# Mutations of a nanobody against a FadR family transcriptional regulator

The target is a FadR family transcriptional regulator from Bacillaceae, and the binder is a nanobody. FadR family proteins are bacterial regulators that bind DNA.

Target sequence: MDSPKPNSKVFIEIVNRIREMISHDGLQPGDKIPSERELSERLKAGRSSIREALRALELLGLIETRRGEGTFLKDFRNHHLVELLGTFILKDGQAKGDVLLTKEWLEKESLRTILDTGISMEAIQDSLAAREFRTVDSFLRELIHHSGNLLAGKIWYILSQYGAMVEKAVLMDDEKMEECVGLVNCLLEKQEDEMWEFYYKLKT

Starting binder sequence: QVQLQESGGGLVQAGGSLRLSCAASGSVSSKNTMGWYRQAPGKQREFVAISTGRNILTAGSVKGRFTISRDNAKNTVYLQMNSLEPEDTAVYYCNVYKDEEDYWGQGTQVTVSA

Predicted starting complex, target first:
């Protein structure tokens, strides 16, 4: 039976209580969380223990402290922990390849879903024409979002964060813009074979 | 430096047609995206159609009625507008994307009367 260390057990308990408070209060990303003093009073824990828990949450990318404004809840998708773990996980060339291949699987299955369901492409067309996509991945992110599978989108985003640690982003130049327009047209016209040709040109 | 000159706007009755032209001066290649956008009073600018090197993207609201084409020898893009409706009333702008910059024309007024 492990004997809990006072600081580690108190820290974990405080983190759990903060998470429960966030859920109970219905807080969303961008919302302000209570101050150290308020948390100390609510959770009946020492201010130093609260401060250590908040520093750890900030390291993990779950909150952000803005000097003079307070502490705010961050979006899950911007976790510093994902980046830190990536430096240890992606040392192996096999793991790098597996990340990229899995990311590709999700992109391809999202495209098949779009073909099958025939979703509206107006928002994506508007964004392409407005040059709102700076990278090929930002375009693919939008396509995956419109495929409607929220979990696939979250997993893809994590994989894209790992991928960015091992390869530079592919920028949206005129050649890639050409392939994106071709891909969208194929999705609209349900021309699957030609769609794959445009997709693979985006990836190269 | 790219400069754009639109022409062909005007007043037309519903059901009629207009053809807009936009000539680009300066260093523009067949690979640069050219296109048409429009802005109705009180609304945000929206794309109408763009032509990349090999592909065309047309807004759903005008698909089947408007056709973009280009003459690369003249660095000119055209918008053939058929079956015009009062809702098509707007200022139409030509655009060229080159060297990570957007170049815009001054715009040409299209007014479609009932």
């Amino acid at each position: 039976m492990d004997s809990p260390k006072p600081n580690s057990k108190v820290f974990i308990e405080i983190v759990n209580r903060i998470r429960e408070m966030i859920s109970h209060d219905g807080l969303q990303p961008g919302d302000k969380i209570p101050s150290e003093r308020e948390l100390s009073e609510r959770l009946k824990a020492g201010r130093s223990s609260i401060r250590e828990a908040l520093r750890a949450l900030e390291l993990l990318g779950l909150i952000e402290t803005r000097r003079g404004e307070g502490t705010f809840l961050k979006d899950f998708r911007n976790h510093h922990l994902v980046e830190l773990l990536g430096t240890f996980i992606l040392k192996d060339g096999q793991a790098k390849g597996d990340v990229l291949l899995t990311k590709e699987w999700l992109e391809k299955e999202s495209l098949r879903t779009i073909l099958d369901t025939g979703i509206s492409m107006e928002a994506i067309q508007d964004s392409l024409a407005a040059r709102e996509f700076r990278t090929v991945d930002s375009f693919l992110r939008e396509l995956i979002h419109h495929s409607g599978n929220l979990l696939a989108g979250k997993i893809w985003y994590i994989l894209s964060q790992y991928g960015a640690m091992v390869e530079k982003a592919v920028l949206m130049d005129d050649e890639k813009m050409e392939e994106c327009v071709g891909l969208v047209n194929c999705l609209l016209e349900k021309q699957e074979d030609e769609m794959w040709e445009f997709y693979y040109k985006l990836k190269t | 430096q790219v400069q754009l000159q639109e022409s062909g706007g005007g007043l037309v009755q519903a059901g009629g047609s207009l053809r807009l032209s936009c000539a680009a001066s300066g260093s523009v290649s067949s690979k640069n995206t050219m296109g048409w956008y429009r802005q109705a009073p009180g609304k945000q600018r929206e794309f109408v159609a763009i032509s990349t090197g090999r592909n065309i993207l047309t807004a759903g609201s005008v698909k089947g009625r408007f056709t973009i084409s280009r003459d690369n020898a003249k660095n000119t893009v055209y918008l053939q507008m058929n079956s015009l409706e009062p809702e098509d009333t707007a200022v139409y702008y030509c655009n060229v994307y080159k060297d990570e910059e957007d170049y815009w024309g001054q715009g040409t007024q299209v007014t479609v009367s009932a």

Residues are numbered sequentially along each chain. Every structure here is a computed model, and the effect of each mutation is inferred from how a structure predictor rates the interface, not from a binding experiment.

The site on the target is mostly helical. One part runs from Q125 to A130 and on to R131 in a loop; another centers on E178 and V181, with N185 nearby. In the starting model, the binder's CDR2 (T52 to L57) lies mainly against this second part. T33 in CDR1 hydrogen-bonds to target R131, Y97 in CDR3 rests against the same arginine, and framework residues Y37 and F47 meet A129.

## 1. T33→Q with T52→I

Describe the predicted binding consequence of the T33→Q, T52→I double mutant.

Improvement, according to the model, and this mutant becomes the parent sequence. T33 hydrogen-bonds to target R131; Q33 keeps that bond, and its side chain adds one to the backbone of A129. T52 hydrogen-bonds to E178 and touches V181, whereas I52 gives up the hydrogen bond and lies against D174, M177, E178 and V181. The longer amide and the larger nonpolar side chain plausibly both help, but the pair is tested together, so neither can claim the gain.

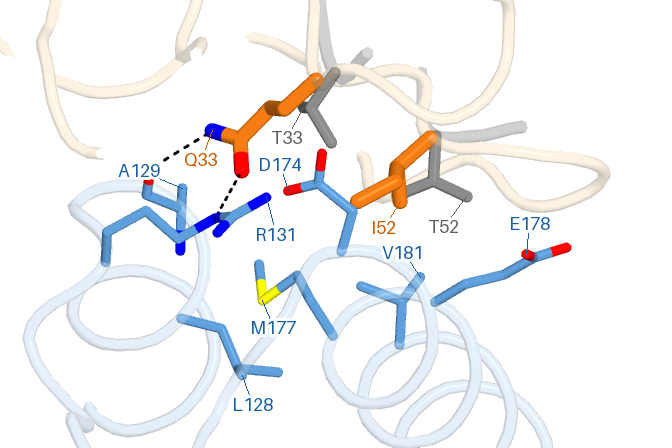
Close-up of T33→Q and T52→I, with the old side chains in gray, the new ones in orange and target residues, including A129, R131, E178 and V181, in blue. Throughout, dashed lines are the polar contacts of just the one model drawn; the text counts only contacts that most of the models share.

## 2. I56→T

Should I expect I56→T to leave predicted binding to the target intact, or change it?

Change it, for the better, in the model's estimate. T56 enters the parent sequence. Position 56 sits in CDR2 and meets target N185 through a backbone hydrogen bond, which is the same before and after. The listed contacts therefore don't explain the gain.

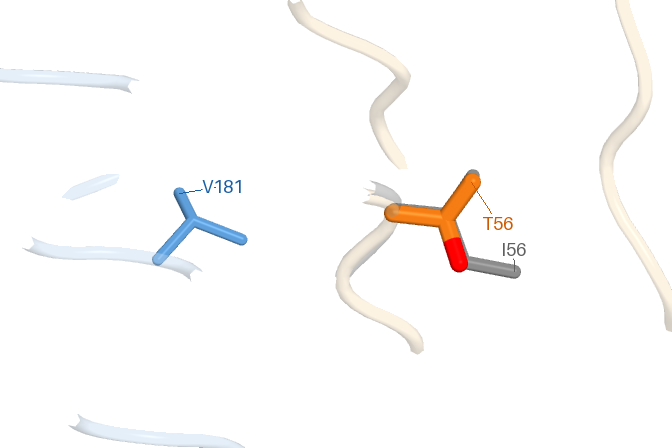
Close-up of I56→T, with target residue V181 drawn.

## 3. I52→T

Tell me plainly whether I52→T is predicted to help or harm the binder's binding.

Neither, really: the prediction is about level, and the parent sequence keeps I52. Threonine trades the isoleucine's broad nonpolar contact with D174, M177, E178 and V181 for a hydrogen bond to E178. N32 loses its hydrogen bond to D174, while G53 and N55 gain bonds to E178. The polar and nonpolar solutions seem to balance here, which is a reason not to assume that I52 produced the gain in the first mutant.

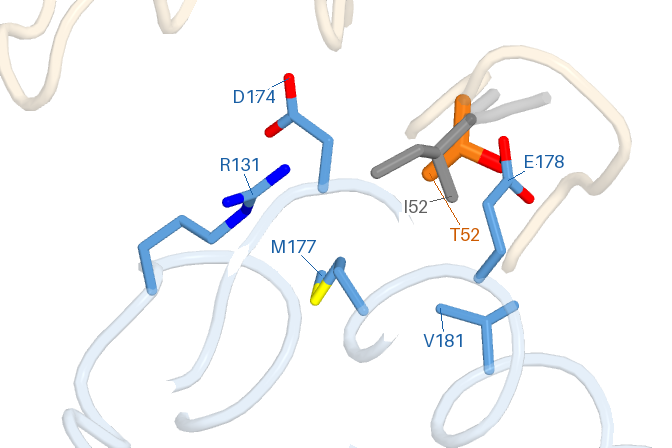
Close-up of I52→T, with target residues R131, D174, M177, E178 and V181 drawn.

## 4. E100→R

What would you expect E100→R to do to the predicted strength of binding, if anything?

Probably nothing, so E100 stays in the parent sequence. Position 100 is in CDR3, and neither the glutamate nor the arginine makes a steady contact with the target. Even a full reversal of charge may matter little where the side chain has no settled partner.

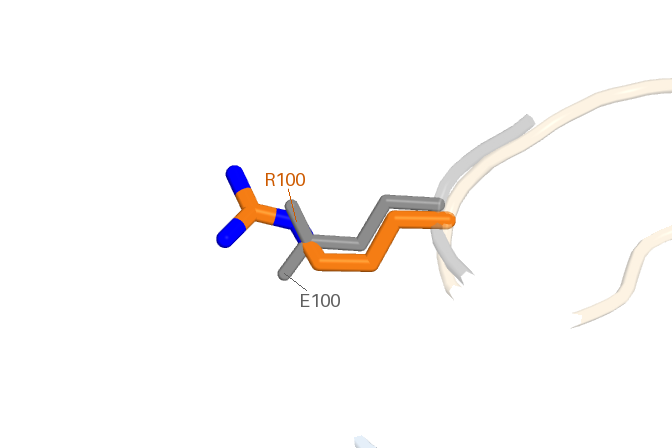
Close-up of E100→R, where no target residue is close enough to be drawn.

## 5. Y97→Q

What is the predicted binding consequence of the Y97→Q mutant?

Decline. The parent sequence keeps Y97, the CDR3 residue that lies against target R131. Q97 still touches R131, and R54 picks up a contact with F198, yet the prediction drops. A likely reason is that glutamine replaces a broad aromatic ring with a smaller, polar amide, making a poorer surface for the arginine to rest on.

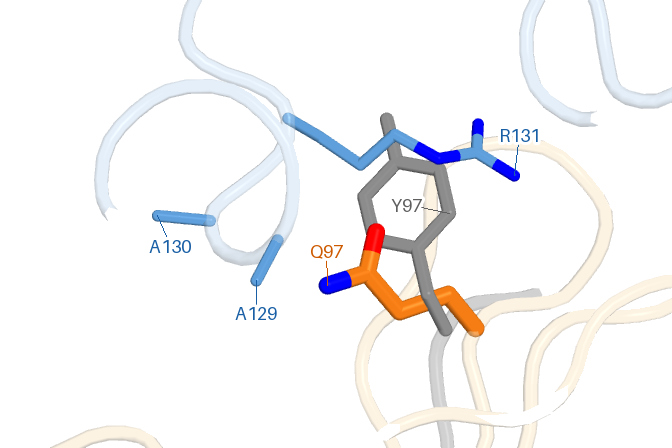
Close-up of Y97→Q, with target residues A129, A130 and R131 drawn.

## 6. Y97→R

Should I expect Y97→R to leave predicted binding intact, or change it?

Change it, for the worse, as modelled; Y97 remains. The new arginine still reaches target R131, but it brings a positive charge close to both R131 and R134, which are positive too. Repulsion between like charges, added to the loss of the aromatic ring, probably accounts for the decline.

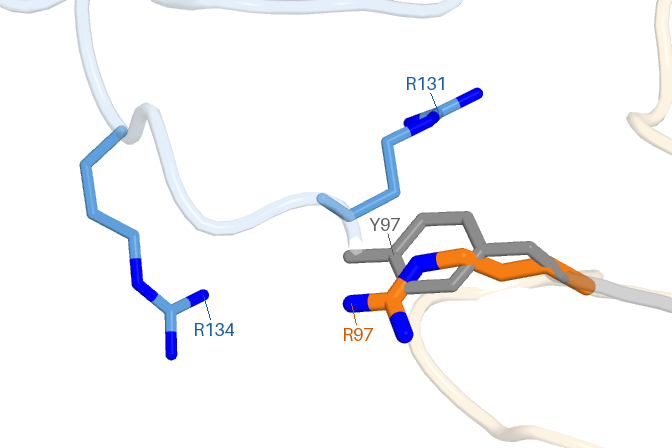
Close-up of Y97→R, with target residues R131 and R134 drawn.

## 7. L57→F

Is L57→F predicted to help or harm the binder's binding?

It harms, and by a large margin in the prediction, so the parent sequence keeps L57. This CDR2 leucine sits against target Q125 and L128. F57 touches those two and also V181, V184 and N185, while neighboring T58 loses its backbone hydrogen bond to Q125. More contacts do not mean a better interface: the bulky, rigid ring may crowd a place that a leucine fills comfortably.

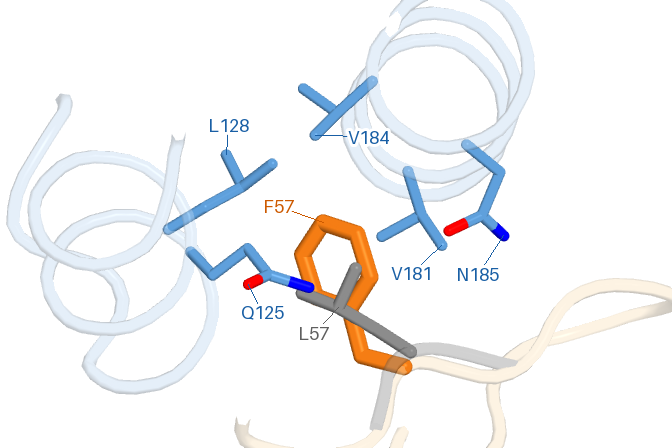
Close-up of L57→F, with target residues Q125, L128, V181, V184 and N185 drawn.

## 8. I50→Y with T56→Y

What would you expect I50→Y and T56→Y together to do to the predicted strength of binding?

Probably weaken it, and greatly. The parent sequence is unchanged. I50 lies against target A129, and T56 bonds to N185 through its backbone. With both tyrosines in place, the model no longer settles on a reliable placement for either residue, so their new contacts can't be read. Two large rings may simply be too much for this surface, though the pair doesn't show which one does the damage.

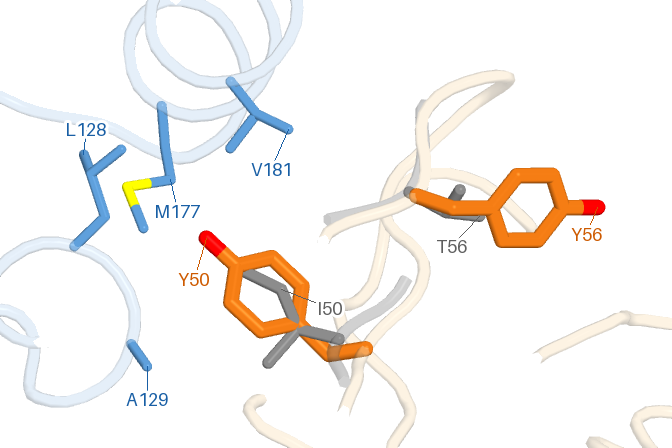
Close-up of I50→Y and T56→Y, with target residues L128, A129, M177 and V181 drawn.

## 9. I52→L with R54→G

Describe the predicted consequence of the I52→L, R54→G double mutant.

Decline, and a large one by the model's reckoning; the parent sequence stands. L52 keeps M177 and E178 but loses D174 and V181. R54 bonds to E178 through its backbone and forms a salt bridge with it; G54 has no steady contact at all. N32 and N55 lose hydrogen bonds as well. Losing this much of the anchoring around E178 plausibly explains the fall, but the two mutations can't be separated.

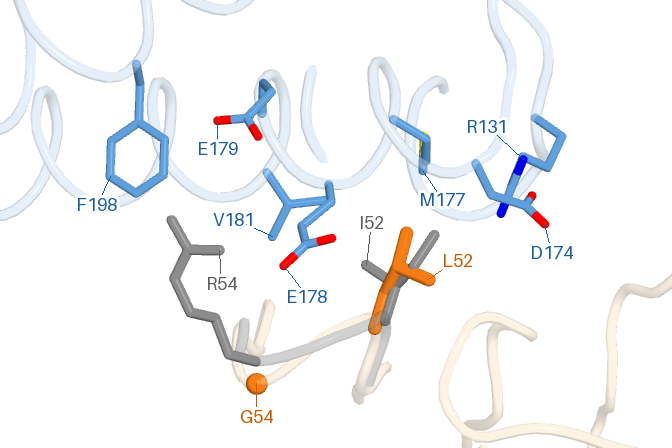
Close-up of I52→L and R54→G, with target residues including D174, M177, E178 and V181 drawn.

## 10. T56→Q with Y97→D

Should I expect T56→Q and Y97→D to leave predicted binding intact, or change it?

Change it, for the worse, the model suggests, so both parent residues stay. Q56 keeps the backbone hydrogen bond to N185. D97 gains a salt bridge with target R131, but it also sits near D174, another negative charge. The attraction apparently doesn't make up for what is lost, perhaps the tyrosine's ring, although T56→Q may contribute too.

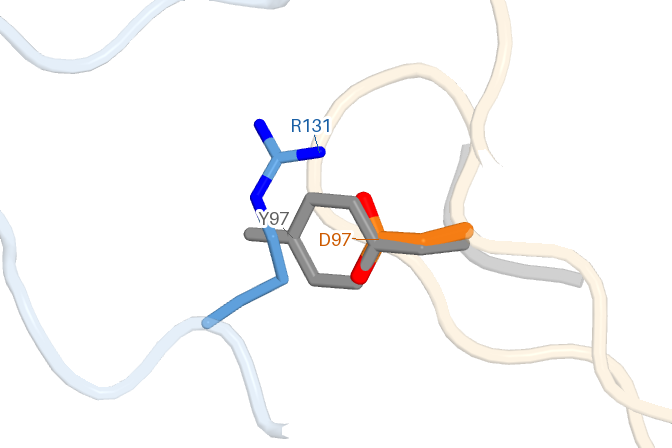
Close-up of Y97→D, with target residue R131 drawn.

## 11. N55→Q with L57→M

Are N55→Q and L57→M, taken together, predicted to help or harm binding?

They help, on the model's evidence, and both enter the parent sequence. N55 hydrogen-bonds to the backbone of E178 and touches E178 and V181. Q55 gives up that bond for one to N185, and also reaches G182 and F198. M57 keeps L57's contacts with Q125 and L128 and adds A129 and V181, even as T58 loses its bond to Q125. Longer, flexible side chains may cover more of the surface without the bulk of a ring, but the credit remains shared.

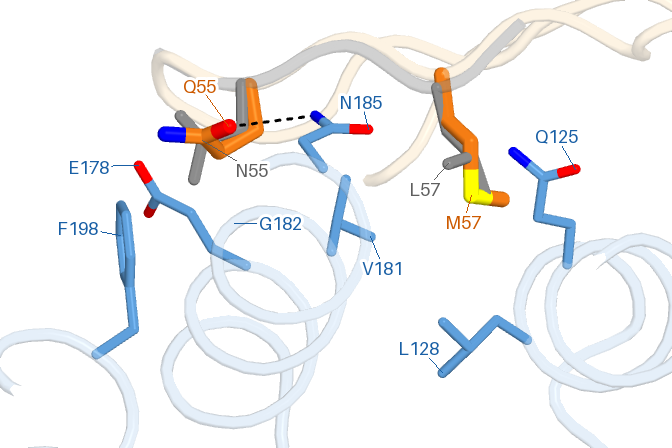
Close-up of N55→Q and L57→M, with target residues including Q125, L128, V181, N185 and F198 drawn.

## 12. N32→T with Y97→P

What would you expect N32→T and Y97→P to do to the predicted strength of binding, if anything?

Probably nothing; the parent sequence holds. T32 makes only a marginal contact with D174, where N32 has a hydrogen bond. P97 still lies against R131. Y37 loses its bond to the backbone of A129, while E100 gains a salt bridge with R134. Proline is nonpolar, unlike the glutamine, arginine and aspartate tried at 97, which may be why it is better tolerated.

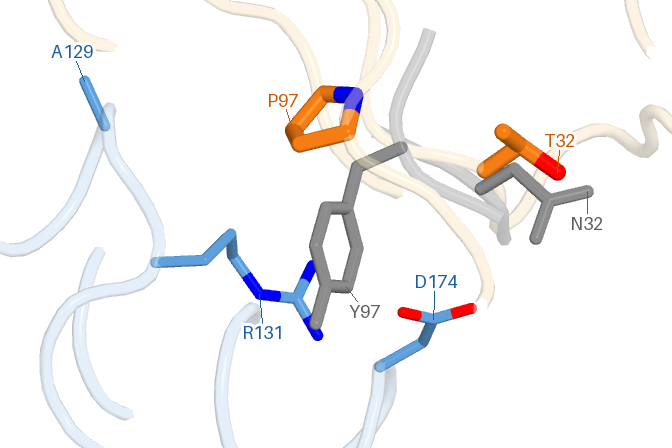
Close-up of N32→T and Y97→P, with target residues A129, R131 and D174 drawn.

## 13. I52→V with R54→E

What is the predicted binding consequence of the I52→V, R54→E mutant?

None, or close to it, so the parent sequence stays. V52 keeps M177, E178 and V181 and loses only D174. E54 retains the backbone hydrogen bond to E178 that R54 makes. That shared bond may matter more than the charge of the side chain at 54.

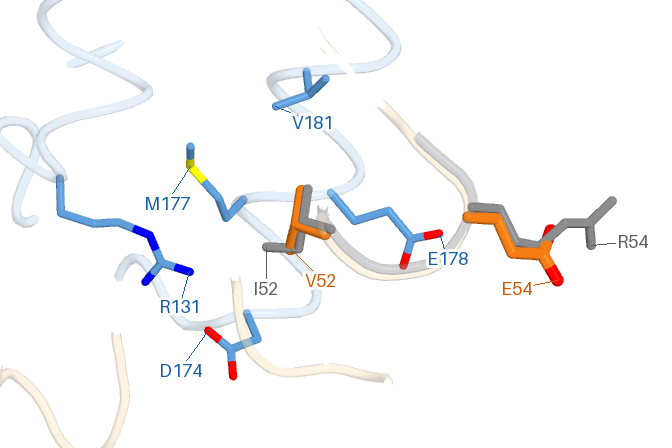
Close-up of I52→V and R54→E, with target residues R131, D174, M177, E178 and V181 drawn.

## 14. I52→H with R54→N

Should I expect I52→H and R54→N to leave predicted binding intact, or change it?

Change it, for the worse, and by a large step in the prediction. The parent sequence keeps both residues. H52 gains a hydrogen bond to the backbone of D174 but loses V181. N54 keeps its backbone bond to E178, while N32 and Q33 lose bonds to D174 and R131. A polar ring probably suits this partly nonpolar spot poorly, though R54→N may share the blame.

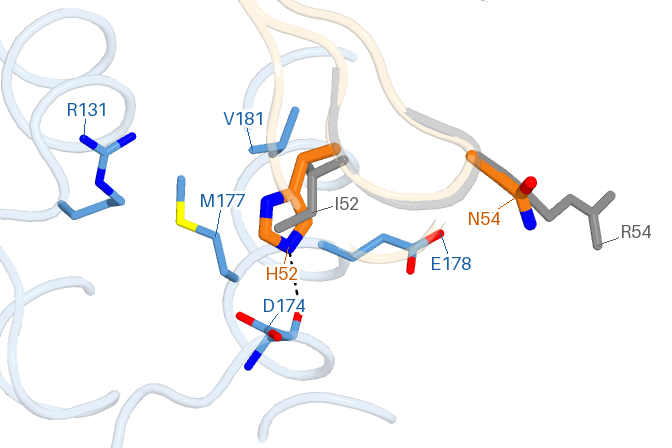
Close-up of I52→H and R54→N, with target residues R131, D174, M177, E178 and V181 drawn.

## 15. I52→M with T56→V

Do I52→M and T56→V help or harm the binder's predicted binding?

They harm it, as modelled, and the parent sequence is retained. M52 touches M177 and E178 but not D174 or V181. V56 keeps the backbone bond to N185. Methionine lacks the branch next to the backbone that isoleucine, valine and threonine share, which may be why it fills this place less well; T56→V could also contribute.

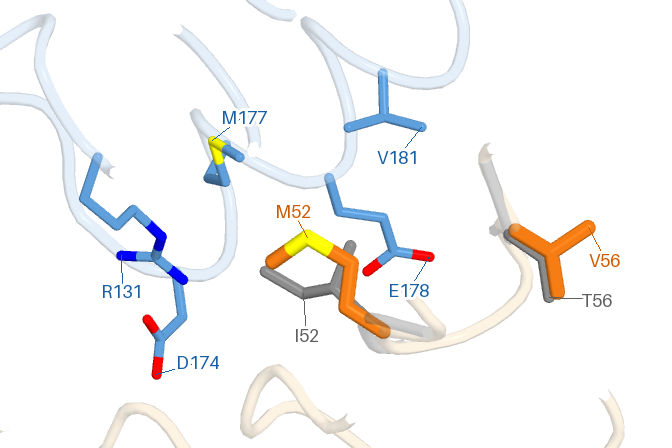
Close-up of I52→M and T56→V, with target residues R131, D174, M177, E178 and V181 drawn.

## What this target wants from a binder

The best design overall is the mutant from problem 11, carrying T33→Q, T52→I, N55→Q, I56→T and L57→M. It is predicted to be far better than the starting binder.

Final binder sequence: QVQLQESGGGLVQAGGSLRLSCAASGSVSSKNQMGWYRQAPGKQREFVAISIGRQTMTAGSVKGRFTISRDNAKNTVYLQMNSLEPEDTAVYYCNVYKDEEDYWGQGTQVTVSA

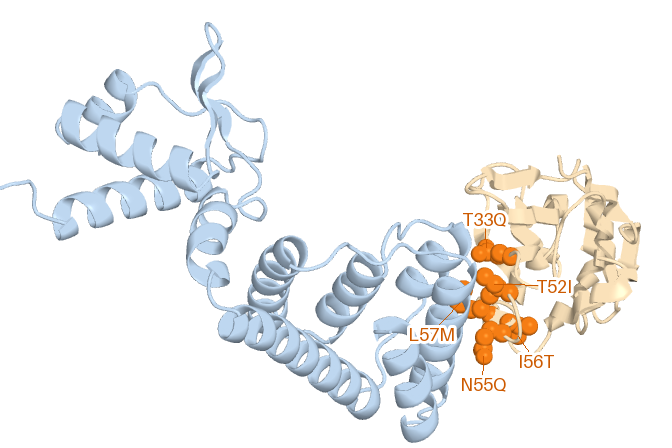
The whole final complex, with the target in pale blue, the binder in pale orange and the side chains that differ from the start as orange spheres.

CDR2 carries most of the interface. At position 52, facing M177, E178 and V181, the predictions favor a compact side chain branched next to the backbone: isoleucine, valine and threonine all hold up, while leucine, histidine and methionine appear only in weaker pairs. At 54, keep the backbone hydrogen bond to E178; the side chain's charge seems less important. At 55 and 57, glutamine and methionine are favored as a pair, and phenylalanine at 57 is clearly disfavored. Threonine at 56 is favored over isoleucine, for reasons the contacts don't reveal.

Outside CDR2, glutamine at 33 can reach both A129 and R131, though its share of the gain is unproven. At 97, against R131, tyrosine is the safest choice: glutamine and arginine each lower the prediction alone, aspartate does so in a pair, and proline passes alongside N32→T. Avoid adding positive charge near R131 and R134, be wary of large rings in CDR2, and don't take a longer list of contacts as proof of a better fit.